# Side-chain swaps in a minibinder against RecX

The target was the regulatory protein RecX from Bacteroidales.

Target sequence: MEKINKREVSEADALRRLSALCARGEHSEGEVRQKMRQWGLDSEAQERIVKKLTDNQFVDNERYCRMFIADKLRFNQWGRRKIEQALQQKGIPRQTYQPMLSAIDTSTFADILRPLLEAKRKTIRAASPYEMKMKLARFAMSRGFETREINICIDDIDIDDDF

Starting binder sequence: GNSEEEIIEFIEEIIEEVNKVTQRFRAQLQELREMMEELRRRGRRGGREEYIDLLFILKFPIARFRESLSELEDRIDEFLDQQ

The two are predicted to dock like this:
Amino acid sequence: MEKINKREVSEADALRRLSALCARGEHSEGEVRQKMRQWGLDSEAQERIVKKLTDNQFVDNERYCRMFIADKLRFNQWGRRKIEQALQQKGIPRQTYQPMLSAIDTSTFADILRPLLEAKRKTIRAASPYEMKMKLARFAMSRGFETREINICIDDIDIDDDF
Amino acid sequence: GNSEEEIIEFIEEIIEEVNKVTQRFRAQLQELREMMEELRRRGRRGGREEYIDLLFILKFPIARFRESLSELEDRIDEFLDQQ
Repeated sequence: MEKINKREVSEADALRRLSALCARGEHSEGEVRQKMRQWGLDSEAQERIVKKLTDNQFVDNERYCRMFIADKLRFNQWGRRKIEQALQQKGIPRQTYQPMLSAIDTSTFADILRPLLEAKRKTIRAASPYEMKMKLARFAMSRGFETREINICIDDIDIDDDF
Repeated sequence: GNSEEEIIEFIEEIIEEVNKVTQRFRAQLQELREMMEELRRRGRRGGREEYIDLLFILKFPIARFRESLSELEDRIDEFLDQQ
């Protein structure tokens, strides 16, 4: 009878634990692979487990993407680039996330950004309309928004009226 | 409306999809049963949490199966609305 040391988890135990983990909440393939590395599973066992988790729908890159994008738009007010970078870091293939992000209209991002810029405008000190526009654009870019929606929002805000 | 031939083709498509979803669900139940049998063979104290985990593992594919069937039912409703 073999003893499993605390650092190494058997393939059967890992599959059961990861299945339970994924049943309780959405997890990316990258998160699952990180757990298996921490448990000391070899690469062949990791690939077998990922295949079983995916075949059994416990892990689904498209489902994870849809949830993640919706959460970040609704609760974090991120622009497209920031969402894209985060999905890449979680190990989601570009072929999965890029079509979903591309399908979101620029107007959707503009609607999210506009109130953020209205609020930020009140705290920025600028000597000219040009300086204010540059600072707002820099702020928006830092949250992942792109030039198209930034320009729409800056035009809507009518910054020149402050000067 | 759709022709008789197009309706027959749609019915066959739906039947095939139901069969695929059902087969996947049955495979998941078989794997869960195997996990439970392995835990029972160990017969150890402290296994209660492992059996609770199996309930979560069972609940998940049940929910996915229900959602898959609901989506197929919606497709039938949409097809009927076009008639």

All structures and effects on binding here came from prediction, and are plausible estimates rather than measurements.

## Q23→K/E31→L

With Q23→K/E31→L, the design scored far above the starting binder and became the baseline. In the binder's first helix, L31 replaced glutamate's hydrogen bond to target N56 with close packing, while binder Q28 gained a hydrogen bond to target Q57. Position 23 made no lasting contact either way, so the likelier cause was leucine, which is easier to bury than a charge.

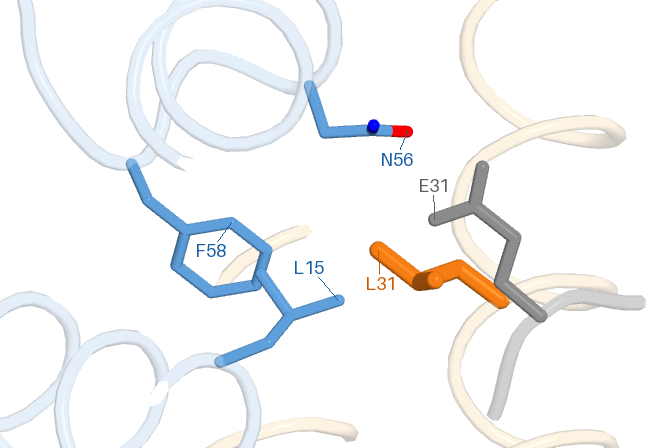
E31→L beside target L15, N56 and F58, with the old side chain gray, the new one orange and target residues blue. In every panel, a dashed line is a polar contact in that particular model; only those that persist from model to model count as bonds in the text.

## L31→A/M35→R/F56→L/I57→R

The design carrying L31→A/M35→R/F56→L/I57→R scored far below the baseline and could not be placed reliably. Binder M35 had rested against target L15 and R16, and binder I57, in the second helix, against S19, A20 and F58. Arginines there may have been repelled by target R16, while the other swaps shrank nonpolar contacts.

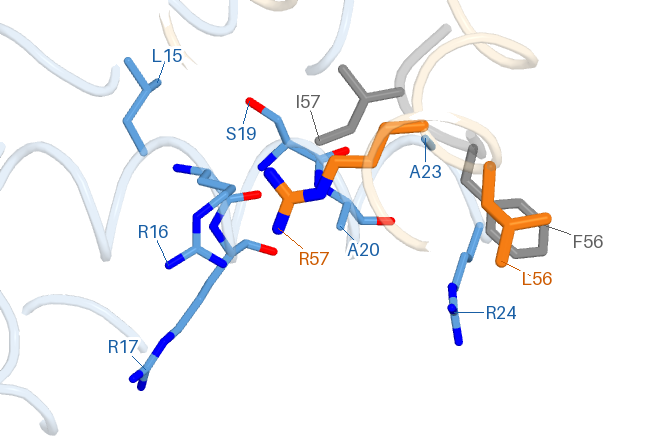
I57→R and F56→L laid onto the earlier pose, near target R16, S19, A20 and R24.

## L39→W/R42→Q/F56→V/I57→Q

L39→W/R42→Q/F56→V/I57→Q scored far below the baseline, leaving the binder's position uncertain. The swaps removed binder R42's salt bridge to target D13, enlarged the residue beside target R16, trimmed the one against target R24 and made position 57 polar. Any of these could have contributed.

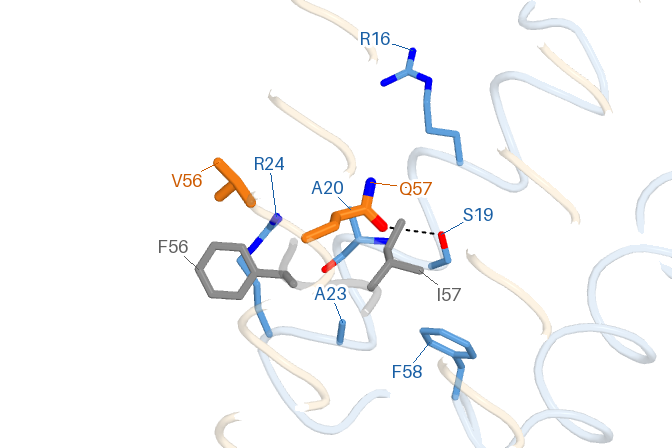
I57→Q and F56→V near target S19, A20, R24 and F58.

## L31→Q/L39→Y/F56→W/R64→E

Combining L31→Q/L39→Y/F56→W/R64→E gave a design that scored below the baseline. The binder moved to another surface, where its Q31 met target Y130, Y39 hydrogen-bonded to E131, W56 lay against R138 and E64 hydrogen-bonded to N151. The move suggested a poorer fit at the original site.

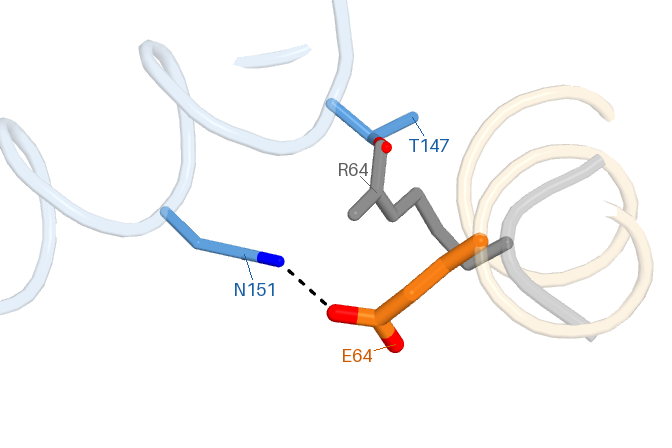
R64→E near target T147 and N151, with the old binder laid onto the new pose.

## A27→G/P61→V

A27→G/P61→V scored above the baseline and replaced it. Binder position 27 only grazed target N56 before and after, but V61 reached target F58, which proline had not steadily done. Valine also restored a backbone NH to the second helix. Either effect might have helped, though glycine's share was not tested separately.

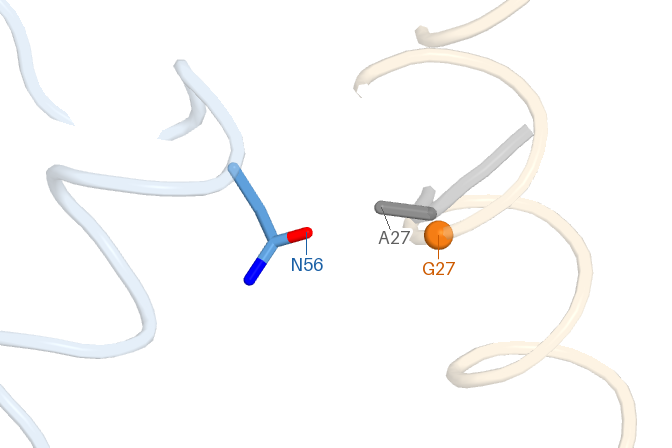
A27→G beside target N56.

## R45→E/E71→D

The R45→E/E71→D design scored level with the baseline, which was kept. Neither binder position 45, in the connecting loop, nor 71, in the second helix, held a target contact before or after, which probably explained why even a charge reversal was tolerated.

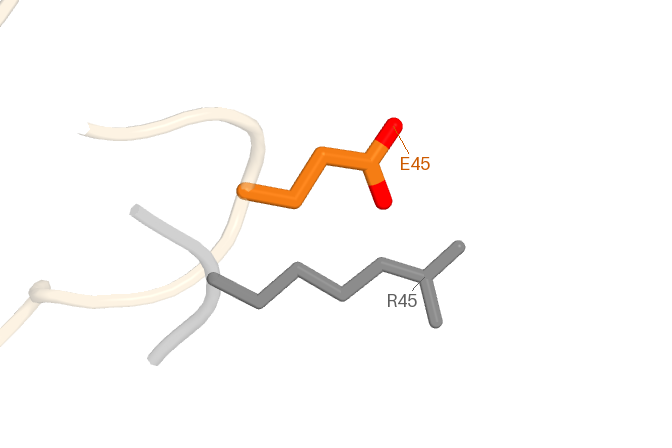
R45→E, with the old binder laid onto the new pose and no target residue close enough to draw.

## G27→A/I57→K

After G27→A/I57→K, the design scored far below the baseline and had no dependable placement. Alanine 27 had already been accommodated in earlier designs, so suspicion fell on lysine. It put a charge where the binder's isoleucine had fitted against target S19, A20 and F58, with no obvious acidic partner.

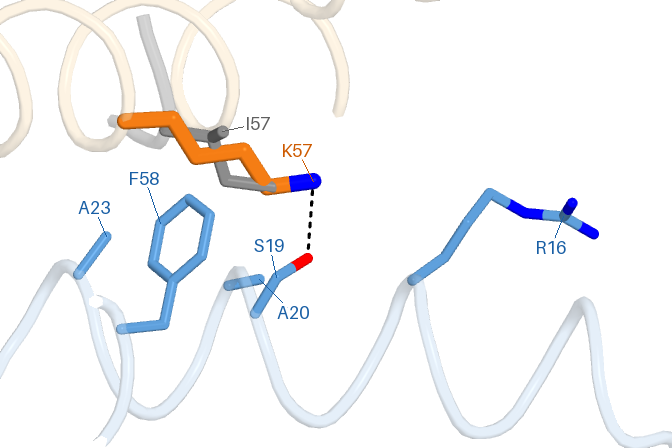
I57→K near target R16, S19, A20 and F58.

## G27→Y/L39→I/E50→D/D53→E

G27→Y/L39→I/E50→D/D53→E scored below the baseline. Binder I39 and D50 preserved their predecessors' contacts with target R16, but E53 lost the salt bridge to target R24. Binder Y27 settled against target N56 while L31 lost contact with it. Either loss could have mattered.

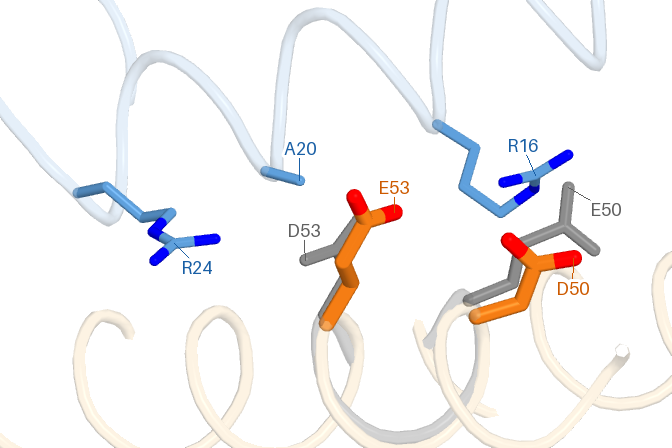
D53→E and E50→D near target R16, A20 and R24.

## G27→T/L39→E

G27→T/L39→E left the design on a par with the baseline and was not retained. Binder T27 still only brushed target N56. Binder E39 and D53 formed salt bridges to target R16, but E50 lost its own, and E39 sat near the target's acidic D13. Gains and costs apparently cancelled.

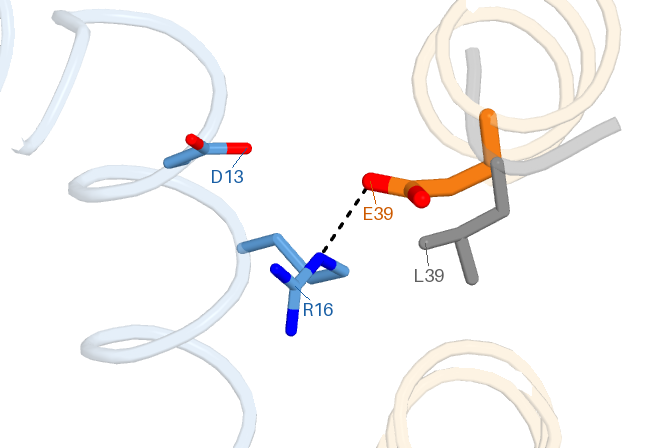
L39→E near target D13 and R16.

## R24→Y/R64→L

With R24→Y/R64→L, the design scored about even with the baseline, which stayed. Binder Y24 lay against target Q57 as arginine had. Binder L64 removed a like-charge pairing with target R63 but had little contact with it or Q57, so lost packing may have offset the reduced repulsion.

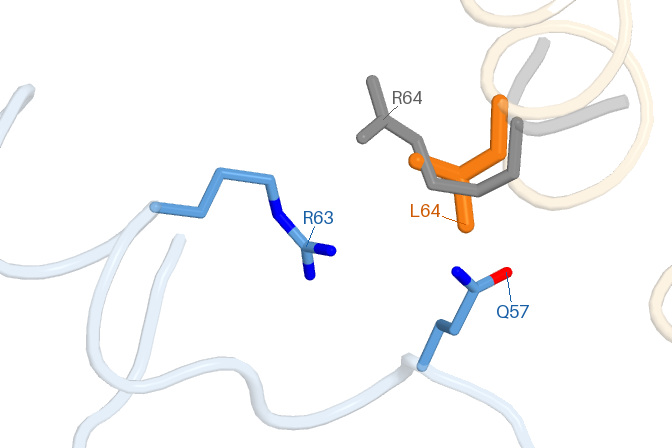
R64→L near target Q57 and R63.

## G27→N/L31→N/I57→W/F60→Y

G27→N/L31→N/I57→W/F60→Y scored far below the baseline, and the prediction did not settle on a binding position. Binder position 31 became polar, and position 60 gained a hydroxyl near target A23, Q57 and F58. Tryptophan may have been too bulky for isoleucine's place against target S19 and A20, though no swap was isolated.

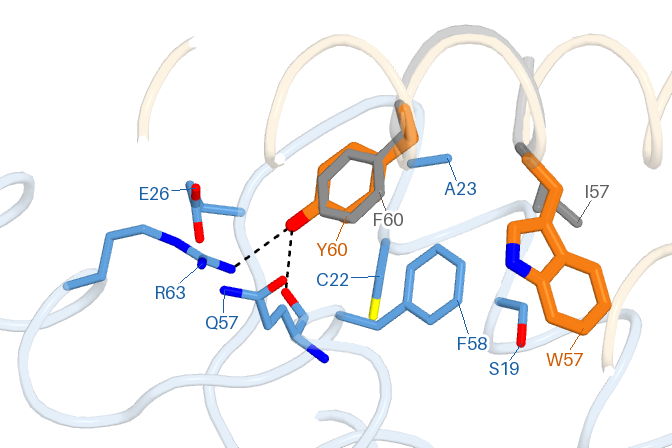
F60→Y and I57→W near target S19, A23, Q57 and F58.

## Q28→S/L31→F/L39→H/F56→Y

The Q28→S/L31→F/L39→H/F56→Y design roughly matched the baseline and was set aside. Binder F31 spread across target L15, K52, N56 and F58, S28 hydrogen-bonded to N56, and Y56 stayed against R24. However, binder H39 and L54 lost target R16, and V61 lost F58. Position 31 seemed to have room for a ring, whose wider contact may have balanced those losses.

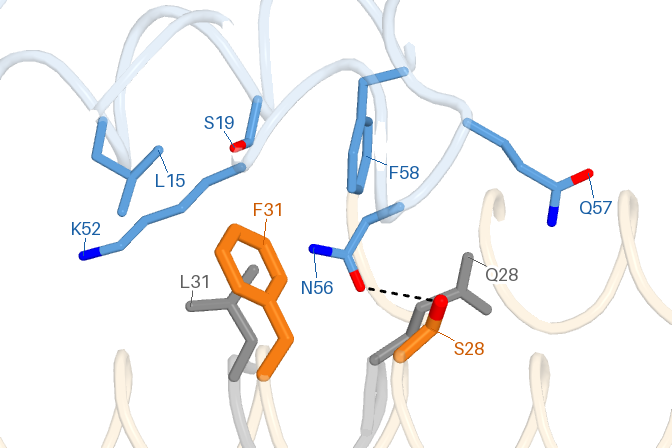
L31→F and Q28→S near target L15, K52, N56 and F58.

## N2→Y/R42→A/F56→N/R64→N

N2→Y/R42→A/F56→N/R64→N scored below the baseline. Binder position 2 remained away from the target, and A42 gave up the salt bridge to target D13. The asparagines at binder positions 56 and 64 only skimmed target R24 and Q57, respectively, where larger side chains had rested. The thinner interface probably accounted for the decline.

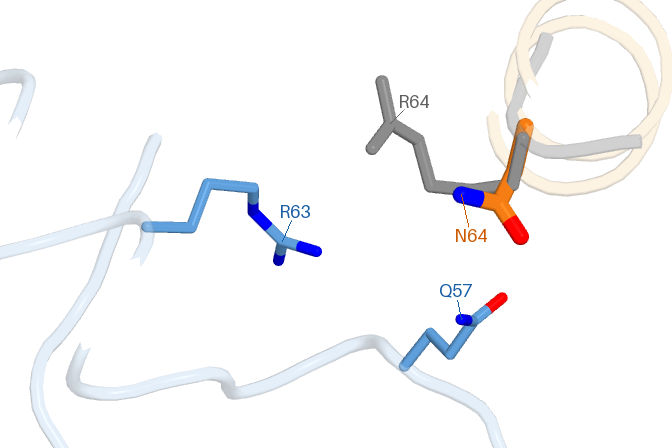
R64→N near target Q57 and R63.

## R42→I/F60→L

Pairing R42→I/F60→L produced a design that scored below the baseline. Binder I42 had no lasting target contact, and L60 kept target A23 but lost Q57 and F58. Binder E50's salt bridge to target R16 also disappeared. The swaps seemed to surrender interactions without supplying replacements.

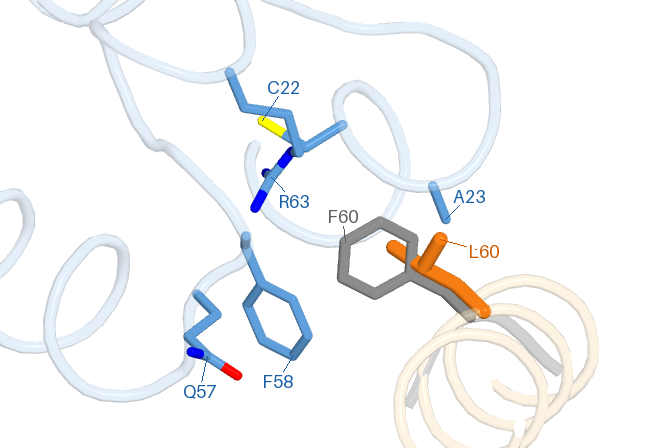
F60→L near target A23, Q57 and F58.

## I11→F/M35→Q/D53→Q/F60→D

I11→F/M35→Q/D53→Q/F60→D scored above the baseline and took its place. The binder shifted, and D60 took over the salt bridge to target R24 from position 53. Binder Q53 hydrogen-bonded to target R16, while Q35 kept methionine's contact with L15 and added hydrogen bonds to S19 and the R16 backbone. Binder R24 paired with target E26, and F11 stayed outside the interface.

Unlike leucine, aspartate at position 60 offered a charge pair in exchange for the ring's lost contacts. The new polar network plausibly explained the gain, although no single swap could be credited.

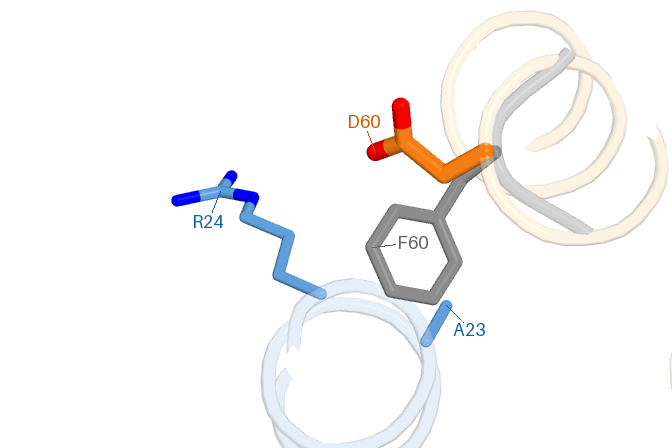
F60→D near target A23 and R24, with the old binder laid onto the new pose.

## Q28→V/L31→K/E50→D/R64→Y

Q28→V/L31→K/E50→D/R64→Y scored far below the baseline, with no trustworthy placement. In the shifted baseline, binder L31 nestled among target L15, K52, L53, N56 and F58, a largely nonpolar setting likely to disfavor lysine. Valine could not reproduce binder Q28's side-chain hydrogen bond to the target Q57 backbone, and tyrosine probably disrupted binder R64's bonds to the backbone of target A23 and R24.

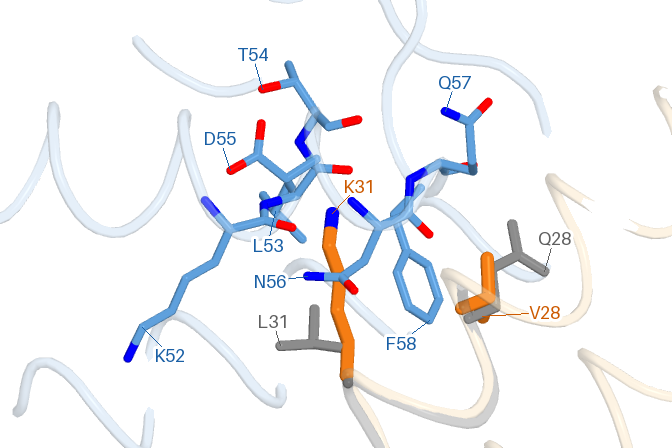
L31→K and Q28→V laid onto the earlier pose, near target K52, L53, N56, Q57 and F58.

## The resulting design

The best design carried I11→F/Q23→K/A27→G/E31→L/M35→Q/D53→Q/F60→D/P61→V. It scored far above the start, with a confidently predicted interface.

Final binder sequence: GNSEEEIIEFFEEIIEEVNKVTKRFRGQLQLLREQMEELRRRGRRGGREEYIQLLFILKDVIARFRESLSELEDRIDEFLDQQ

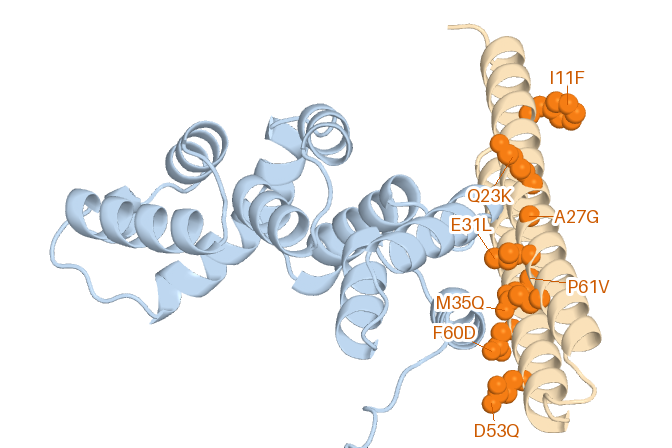
The final complex, with the target pale blue, the binder pale orange and side chains that differ from the start as orange spheres.

## What RecX wanted from a binder

The predictions favored a nonpolar center: leucine at binder position 31, with phenylalanine tolerated, L32 and V61 against target F58, and I57 against target R16, S19 and A20. Around it they favored well-matched polar groups: binder Q35 for target S19, Q53 for R16, D60 for R24, and R24 for E26. Binder Q28 and R64 added hydrogen bonds to the target backbone.

The predictions argued against small, polar or charged residues at binder position 31, and against charged, polar or much bulkier replacements for I57. Extra acidic partners for target R16 brought no net gain. Because every swap came with others, these preferences remained inferences.